# A nanobody interface on bacterial 2-C-methyl-D-erythritol 4-phosphate cytidylyltransferase

The surface covered by the nanobody comprised an acidic helix, the loop leaving it, and a neighbouring hydrophobic patch. It belonged to bacterial 2-C-methyl-D-erythritol 4-phosphate cytidylyltransferase, an enzyme of isoprenoid precursor synthesis. Nothing here was measured: all structures and outcomes were computed predictions.

Target sequence: MKITDKFWAIVPAAGTGSRMQADCPKQYLELNNKPVLIHTLERLGTCPGITGVGLGISADDARWPALEFEADWLPCVCDGGAERAETVSNILDEMADIIADRDWVLVHDAARPCVTHAEVISLMQQASRTDGGLLGRPLTDTIKFADDAGNVQRTVPREGLWRAQTPQMFRYAELRSALQKANEAGNSVTDEASAMEQAGIHPLMVEGRPENIKITLPGDIELAEIFMQKQEQQ

Starting nanobody: QVQLQESGGGLVQAGGSLRLSCAASGNISSIRSMGWYRQAPGKEREFVAAIMRSGFAVYADSVKGRFTISRDNAKNTVYLQMNSLKPEDTAVYYCASRRGKYWGQGTQVTVSS

Here is the predicted structure of the unmutated complex.
Amino acid sequence: MKITDKFWAIVPAAGTGSRMQADCPKQYLELNNKPVLIHTLERLGTCPGITGVGLGISADDARWPALEFEADWLPCVCDGGAERAETVSNILDEMADIIADRDWVLVHDAARPCVTHAEVISLMQQASRTDGGLLGRPLTDTIKFADDAGNVQRTVPREGLWRAQTPQMFRYAELRSALQKANEAGNSVTDEASAMEQAGIHPLMVEGRPENIKITLPGDIELAEIFMQKQEQQ
Amino acid sequence: QVQLQESGGGLVQAGGSLRLSCAASGNISSIRSMGWYRQAPGKEREFVAAIMRSGFAVYADSVKGRFTISRDNAKNTVYLQMNSLKPEDTAVYYCASRRGKYWGQGTQVTVSS
């Protein structure tokens, strides 16, 4: 065997967090007296099997330098773009000489600090046998389709439907190509998996934990604190 | 435009050491990382090592523990310290940046038994 494929994590963090209705981007809100972003980076950077972590931040980000955060597993902090996909592409470009074409890239939301090592390892083990995969959860609520006026039209069968989480894991070369093609076609991309689907790759759903929430609303910080406290007791 | 210039190649006996240098000039602001590749006669060019501005380095398995890559950001120069050289390390060594968008001319390393 000439080269063992490596696993890398990247974190797009150039967003403003407008849904939180705060002056502070959501990844910089404090969780147990530490920025959400730092929790997220540490979860990934200390995960067995992750070679290194790349971070993409806003070009105007004054908060990151003020943290003076450094870690041996964080070789890359670069400028992101206006959209998530551009930020991901910028990180991939910055790391292009150290990530091999066959290496795996895990793209993870900056606002998901509660992901566990067990989930990440499970994803790496299962999805590395495929063309890629992502964490997610089967839908448990009844799903309604409503018209423009807000009236329920029907109940949607939920069998086979999942909530997508992150990390989302793909080979470096395939992910980079899929994002470039989506951009050239002018296609909207909501996550990395959707770009891969447009390129004809159908990723494996790997079941994650319910605690792997994305902090999007004001109350999510308190919920994340509870989850992290429980994780620390184990 | 970026120019990459290698130096330090030569003939060395097995077990010996060499230090390669690669100086970058031109539009150096476009350089993010730099690396070394090598090509032996009749073989494809293969990755050897790369280093980011931060000093974070990666190595091919075949050279890990024997080669050390380093960089001097002030001089825009990358070094490859090659120790415990083997005949199979014989190749033309190329400095590269941006996944080979920019290549140096190459420097010959020959390891005799």

Residues were numbered sequentially along each chain, without an antibody scheme. In the starting model, CDR1 met target E94 and D97, CDR2 covered target W8, P75 and I98, and CDR3 reached the end of the helix. Each mutant was compared with the parent sequence, meaning the best design up to that point.

## CDR1 and CDR3 along the helix

S33G removed a CDR1 side chain that rested against target D97 and hydrogen-bonded to it. The substitution was predicted to stabilize the complex greatly and entered the parent sequence. G33 bonded to D97 through its backbone, and binder F56 gained contact with target T51, while binder A50 lost target D97 and binder M52 lost target P75 and C76. Removing the side chain may have let the loop settle more comfortably against the helix.

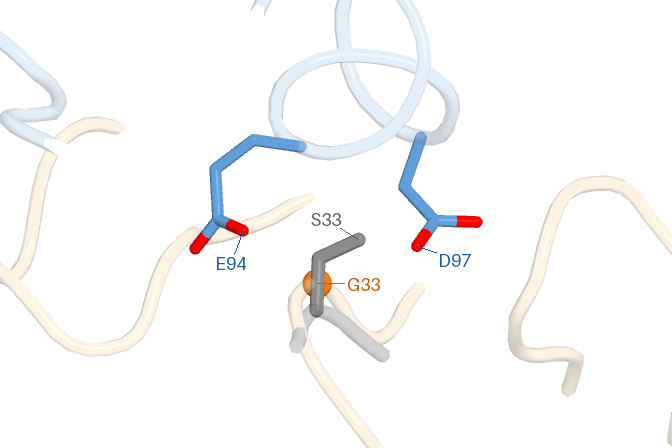
S33G beside target E94 and D97, with the old side chain in gray, the new residue in orange and target residues in blue. Here and below, any dashes link polar atoms that lie close in one sampled model; some don't hold up in repeat predictions, and the text doesn't count them.

In CDR3, R99W replaced an arginine that hydrogen-bonded to the backbone of target A96 and I99, formed a salt bridge with D101 and leaned on Y172, close to the positive R176. Its own backbone bonded to target D97. This mutant was predicted to bind far worse, and no reliable pose emerged. Tryptophan, bulky and uncharged, probably could not reproduce that polar network.

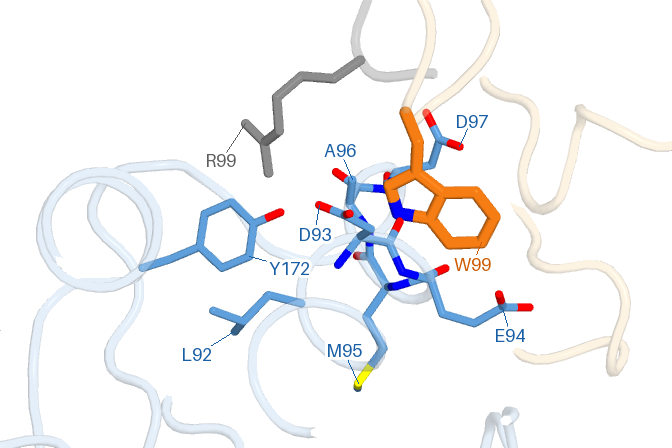
R99W laid onto the earlier pose, with target residues L92 to D97 and Y172.

G33F placed an aromatic ring where the binder's glycine backbone had bonded to target D97. Predicted binding diminished sharply. The nanobody could not be placed with confidence, plausibly because the ring had no room against the helix.

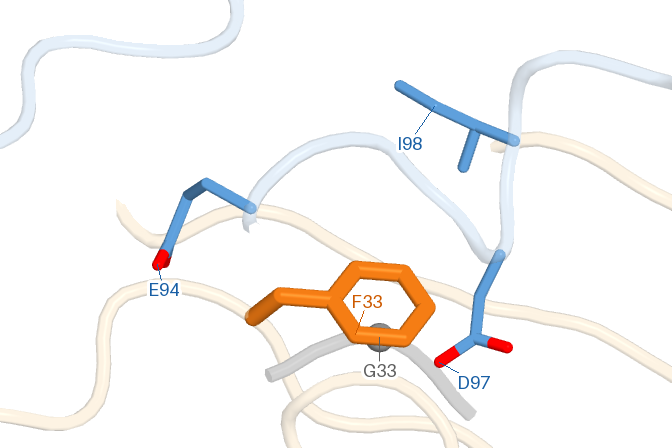
G33F with target E94, D97 and I98.

R99K exchanged the binder's arginine, with its bonds to target A96, I99 and D101, for lysine. It was predicted to boost binding and was carried forward. K99 kept the hydrogen bonds and salt bridge and lay against target A96 and Y172, but its charge was no longer close to target R176. Reduced repulsion was a likely source of the gain.

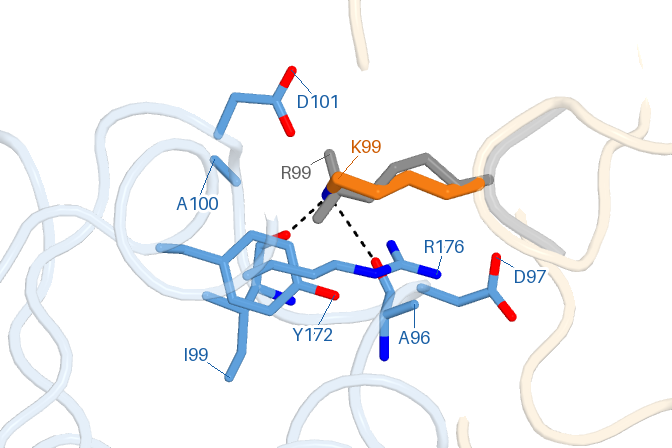
R99K among target A96, D97, I99, D101, Y172 and R176.

R32S shortened a CDR1 residue that lay along target E94 and formed a salt bridge with it. The mutant was predicted to bind better and became the parent sequence. S32 still touched E94, now with a hydrogen bond. Binder A50 regained target D97 and binder S54 settled against target P75, although G33 lost its backbone bond. A compact polar residue may have suited this spot better than a long, flexible one, even without the charge pairing.

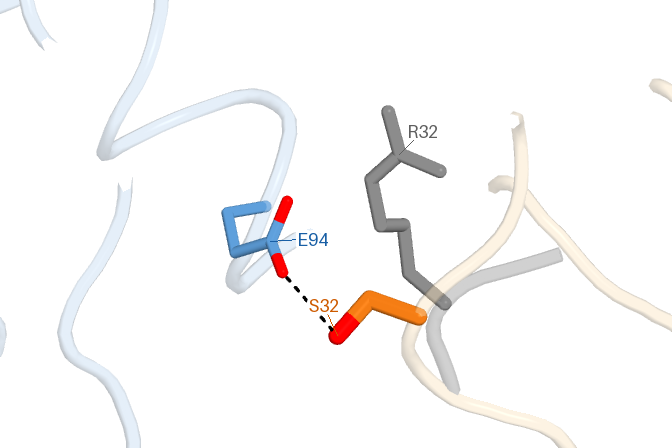
R32S next to target E94.

G33T added a small branched side chain at a binder position that now only grazed target D97. It was predicted to destabilize the complex severely, leaving no dependable binding geometry. Even threonine appeared too large for the space.

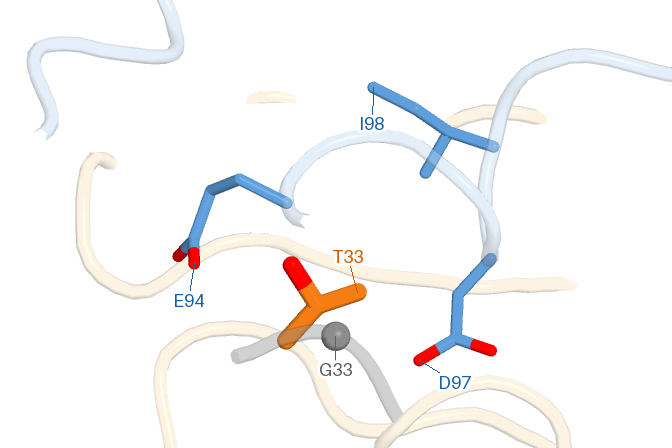
G33T with target E94, D97 and I98.

## The hydrophobic patch and the acidic face

F56G deleted the CDR2 ring that nestled among target W8, T51, P75 and I98. A large loss of binding was predicted, and the model gave no trustworthy pose. Burial of this ring was probably a major hydrophobic anchor, for which glycine offered no replacement.

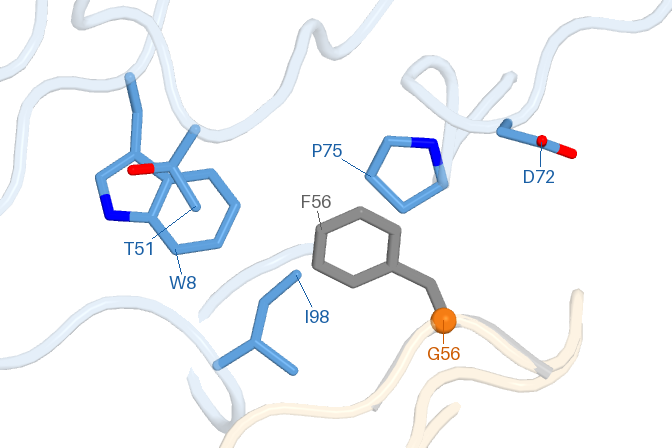
F56G laid onto the earlier pose, with target W8, T51, D72, P75 and I98.

G33D introduced a carboxylate where the binder's glycine lightly brushed target D97. The mutant was predicted to bind much worse. D33 pressed against D97 and hydrogen-bonded to its backbone, bringing their negative charges together. Binder S32 gained a bond to the backbone of target E94 and binder M52 reached target C76, but binder F56 lost target T51. Repulsion, added to the crowding suspected at this position, presumably outweighed the new contacts.

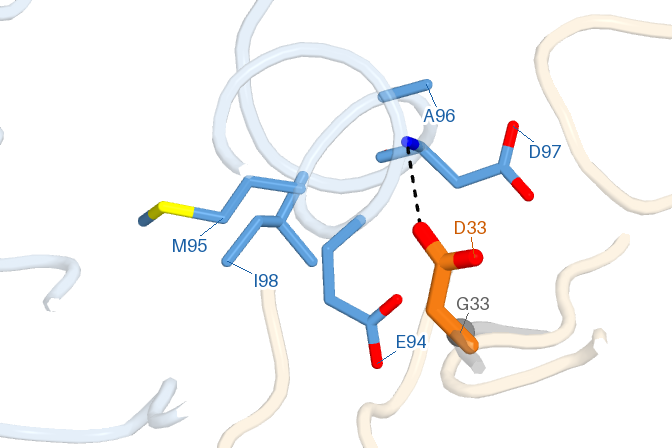
G33D against target residues E94 to I98.

S32N put an amide in place of the binder hydroxyl that bonded to target E94. Predicted binding was essentially unchanged, so serine stayed. N32 touched and hydrogen-bonded to E94 in the same way, suggesting that either short polar residue could serve.

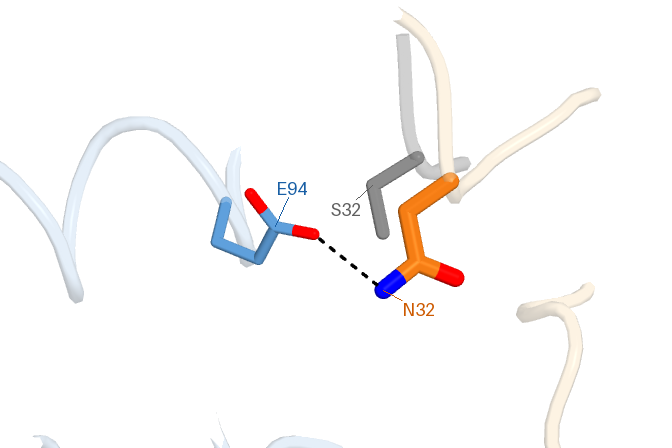
S32N next to target E94.

## The centre and margins of CDR2

Y59S trimmed a CDR2 tyrosine that had only glancing contact with target K6. The complex was predicted to be about as stable as before, and the parent sequence was retained. S59 remained just as marginal, so the ring seemed to contribute little to the interface.

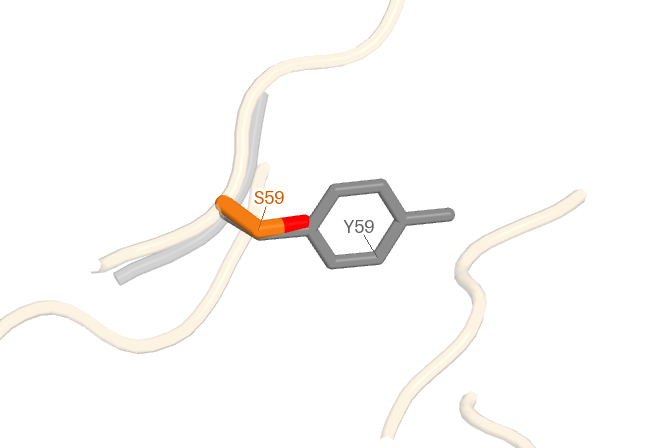
Y59S, with no target residue near enough to be drawn.

F56Y added a hydroxyl to the binder ring seated on target W8, T51, P75 and I98. This substitution was predicted to diminish binding greatly, and no convincing pose was found. The patch may have lacked either the space for a hydroxyl or a partner to compensate for its loss of water.

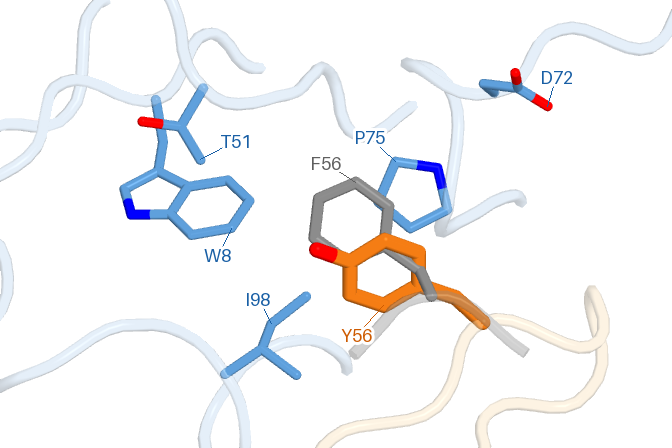
F56Y with target W8, T51, D72, P75 and I98.

A50L enlarged a CDR2 alanine that sat against target D97. The complex was predicted to be strongly destabilized. The nanobody shifted, leaving L50 only skimming target D97 and I98. Binder R98 gained a salt bridge to target D97 and a bond to the backbone of E94, but binder S32 lost its hold on E94, and binder M52 traded target I98 for P75. Leucine's bulk probably forced a less favorable orientation.

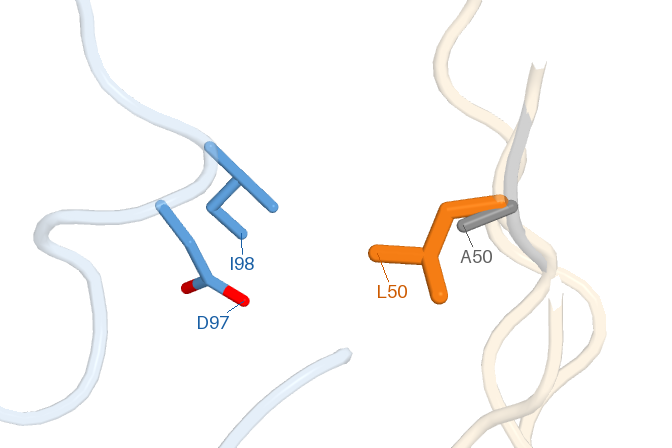
A50L near target D97 and I98, with the old binder laid onto the new pose.

## The helix end and the CDR2 surface

K99I replaced the binder lysine that bonded to the backbone of target A96 and I99, paired with D101 and rested on Y172. The mutant was predicted to bind far worse and yielded no reliable arrangement of the chains. Carbonyls exposed at a helix end welcome a positive hydrogen-bond donor, and losing that donor was the likely cause.

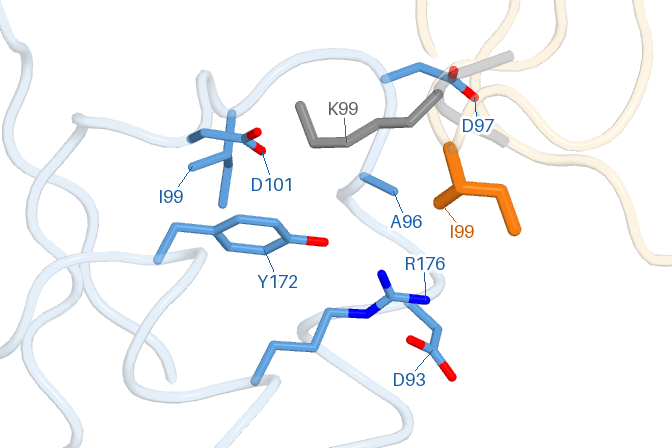
K99I laid onto the earlier pose, with target A96, D97, I99, D101, Y172 and R176.

K99F set an aromatic ring in place of the same lysine, between target A96, D101 and Y172. It was predicted to destabilize the complex greatly, and the pose was uncertain. Together with tryptophan and isoleucine, this suggested that hydrophobic bulk could not replace the charge and hydrogen bonds.

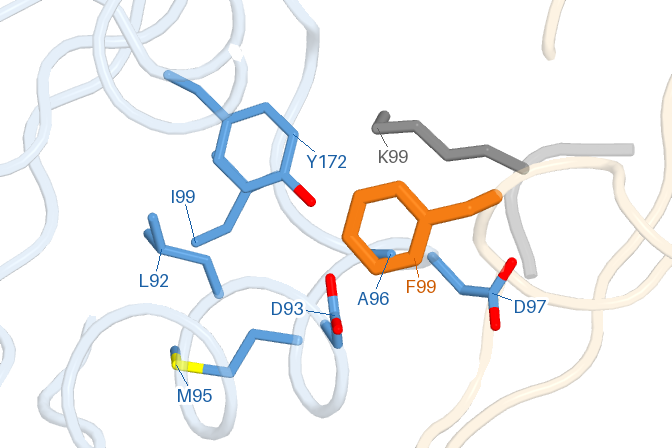
K99F laid onto the earlier pose, with target D93, A96, D97, I99 and Y172.

F56V substituted a smaller aliphatic group for the binder ring contacting target W8, T51, P75 and I98. Binding was predicted to diminish steeply, with no well-defined pose. Hydrophobicity alone seemed insufficient, perhaps because valine could not span the patch.

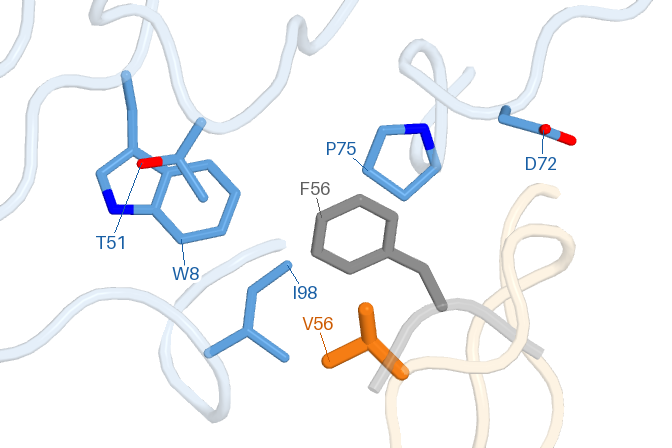
F56V with target W8, T51, D72, P75 and I98.

Y59F removed the hydroxyl from the binder tyrosine that scarcely reached target K6. The mutant was predicted to bind about equally well and was not adopted. F59 hardly engaged K6 either, consistent with a peripheral position.

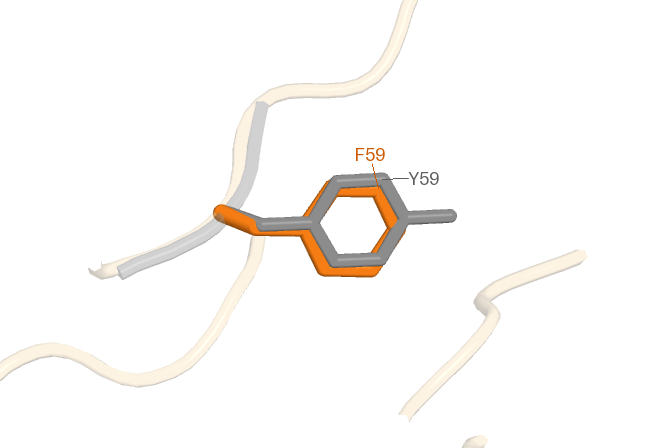
Y59F, with no target residue close enough to be shown.

## The interface as a whole

The best design carried R32S, S33G and R99K. It was predicted to bind far better than the starting nanobody, and its interface was modelled with confidence.

Final nanobody: QVQLQESGGGLVQAGGSLRLSCAASGNISSISGMGWYRQAPGKEREFVAAIMRSGFAVYADSVKGRFTISRDNAKNTVYLQMNSLKPEDTAVYYCASRKGKYWGQGTQVTVSS

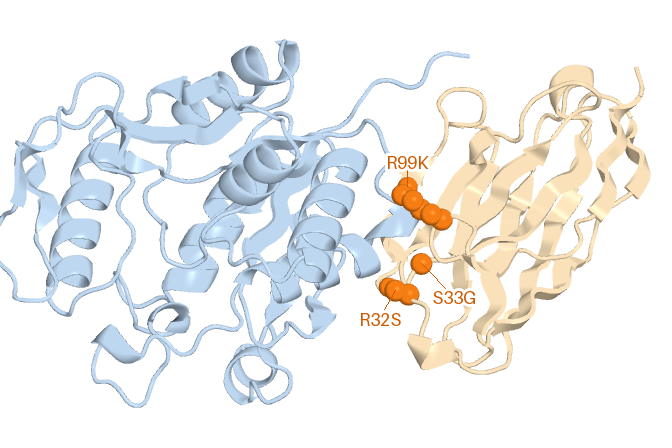
The whole final complex, with the target in pale blue, the binder in pale orange and side chains differing from the start as orange spheres.

The predictions favored a binder anchored at positions 56 and 99. Position 56 needed phenylalanine on the patch around target W8, P75 and I98, supported by binder M52, S54 and V58. Position 99 needed a positive donor for the helix end and target D101, with lysine preferred to arginine.

Along the helix, the predictions favored small binder residues: glycine at 33, alanine at 50, and serine or asparagine at 32, facing target E94. Position 59 tolerated both replacements tried. The changes to avoid were a side chain at 33, added bulk at 50, a smaller or hydroxylated residue at 56, and a hydrophobic residue at 99.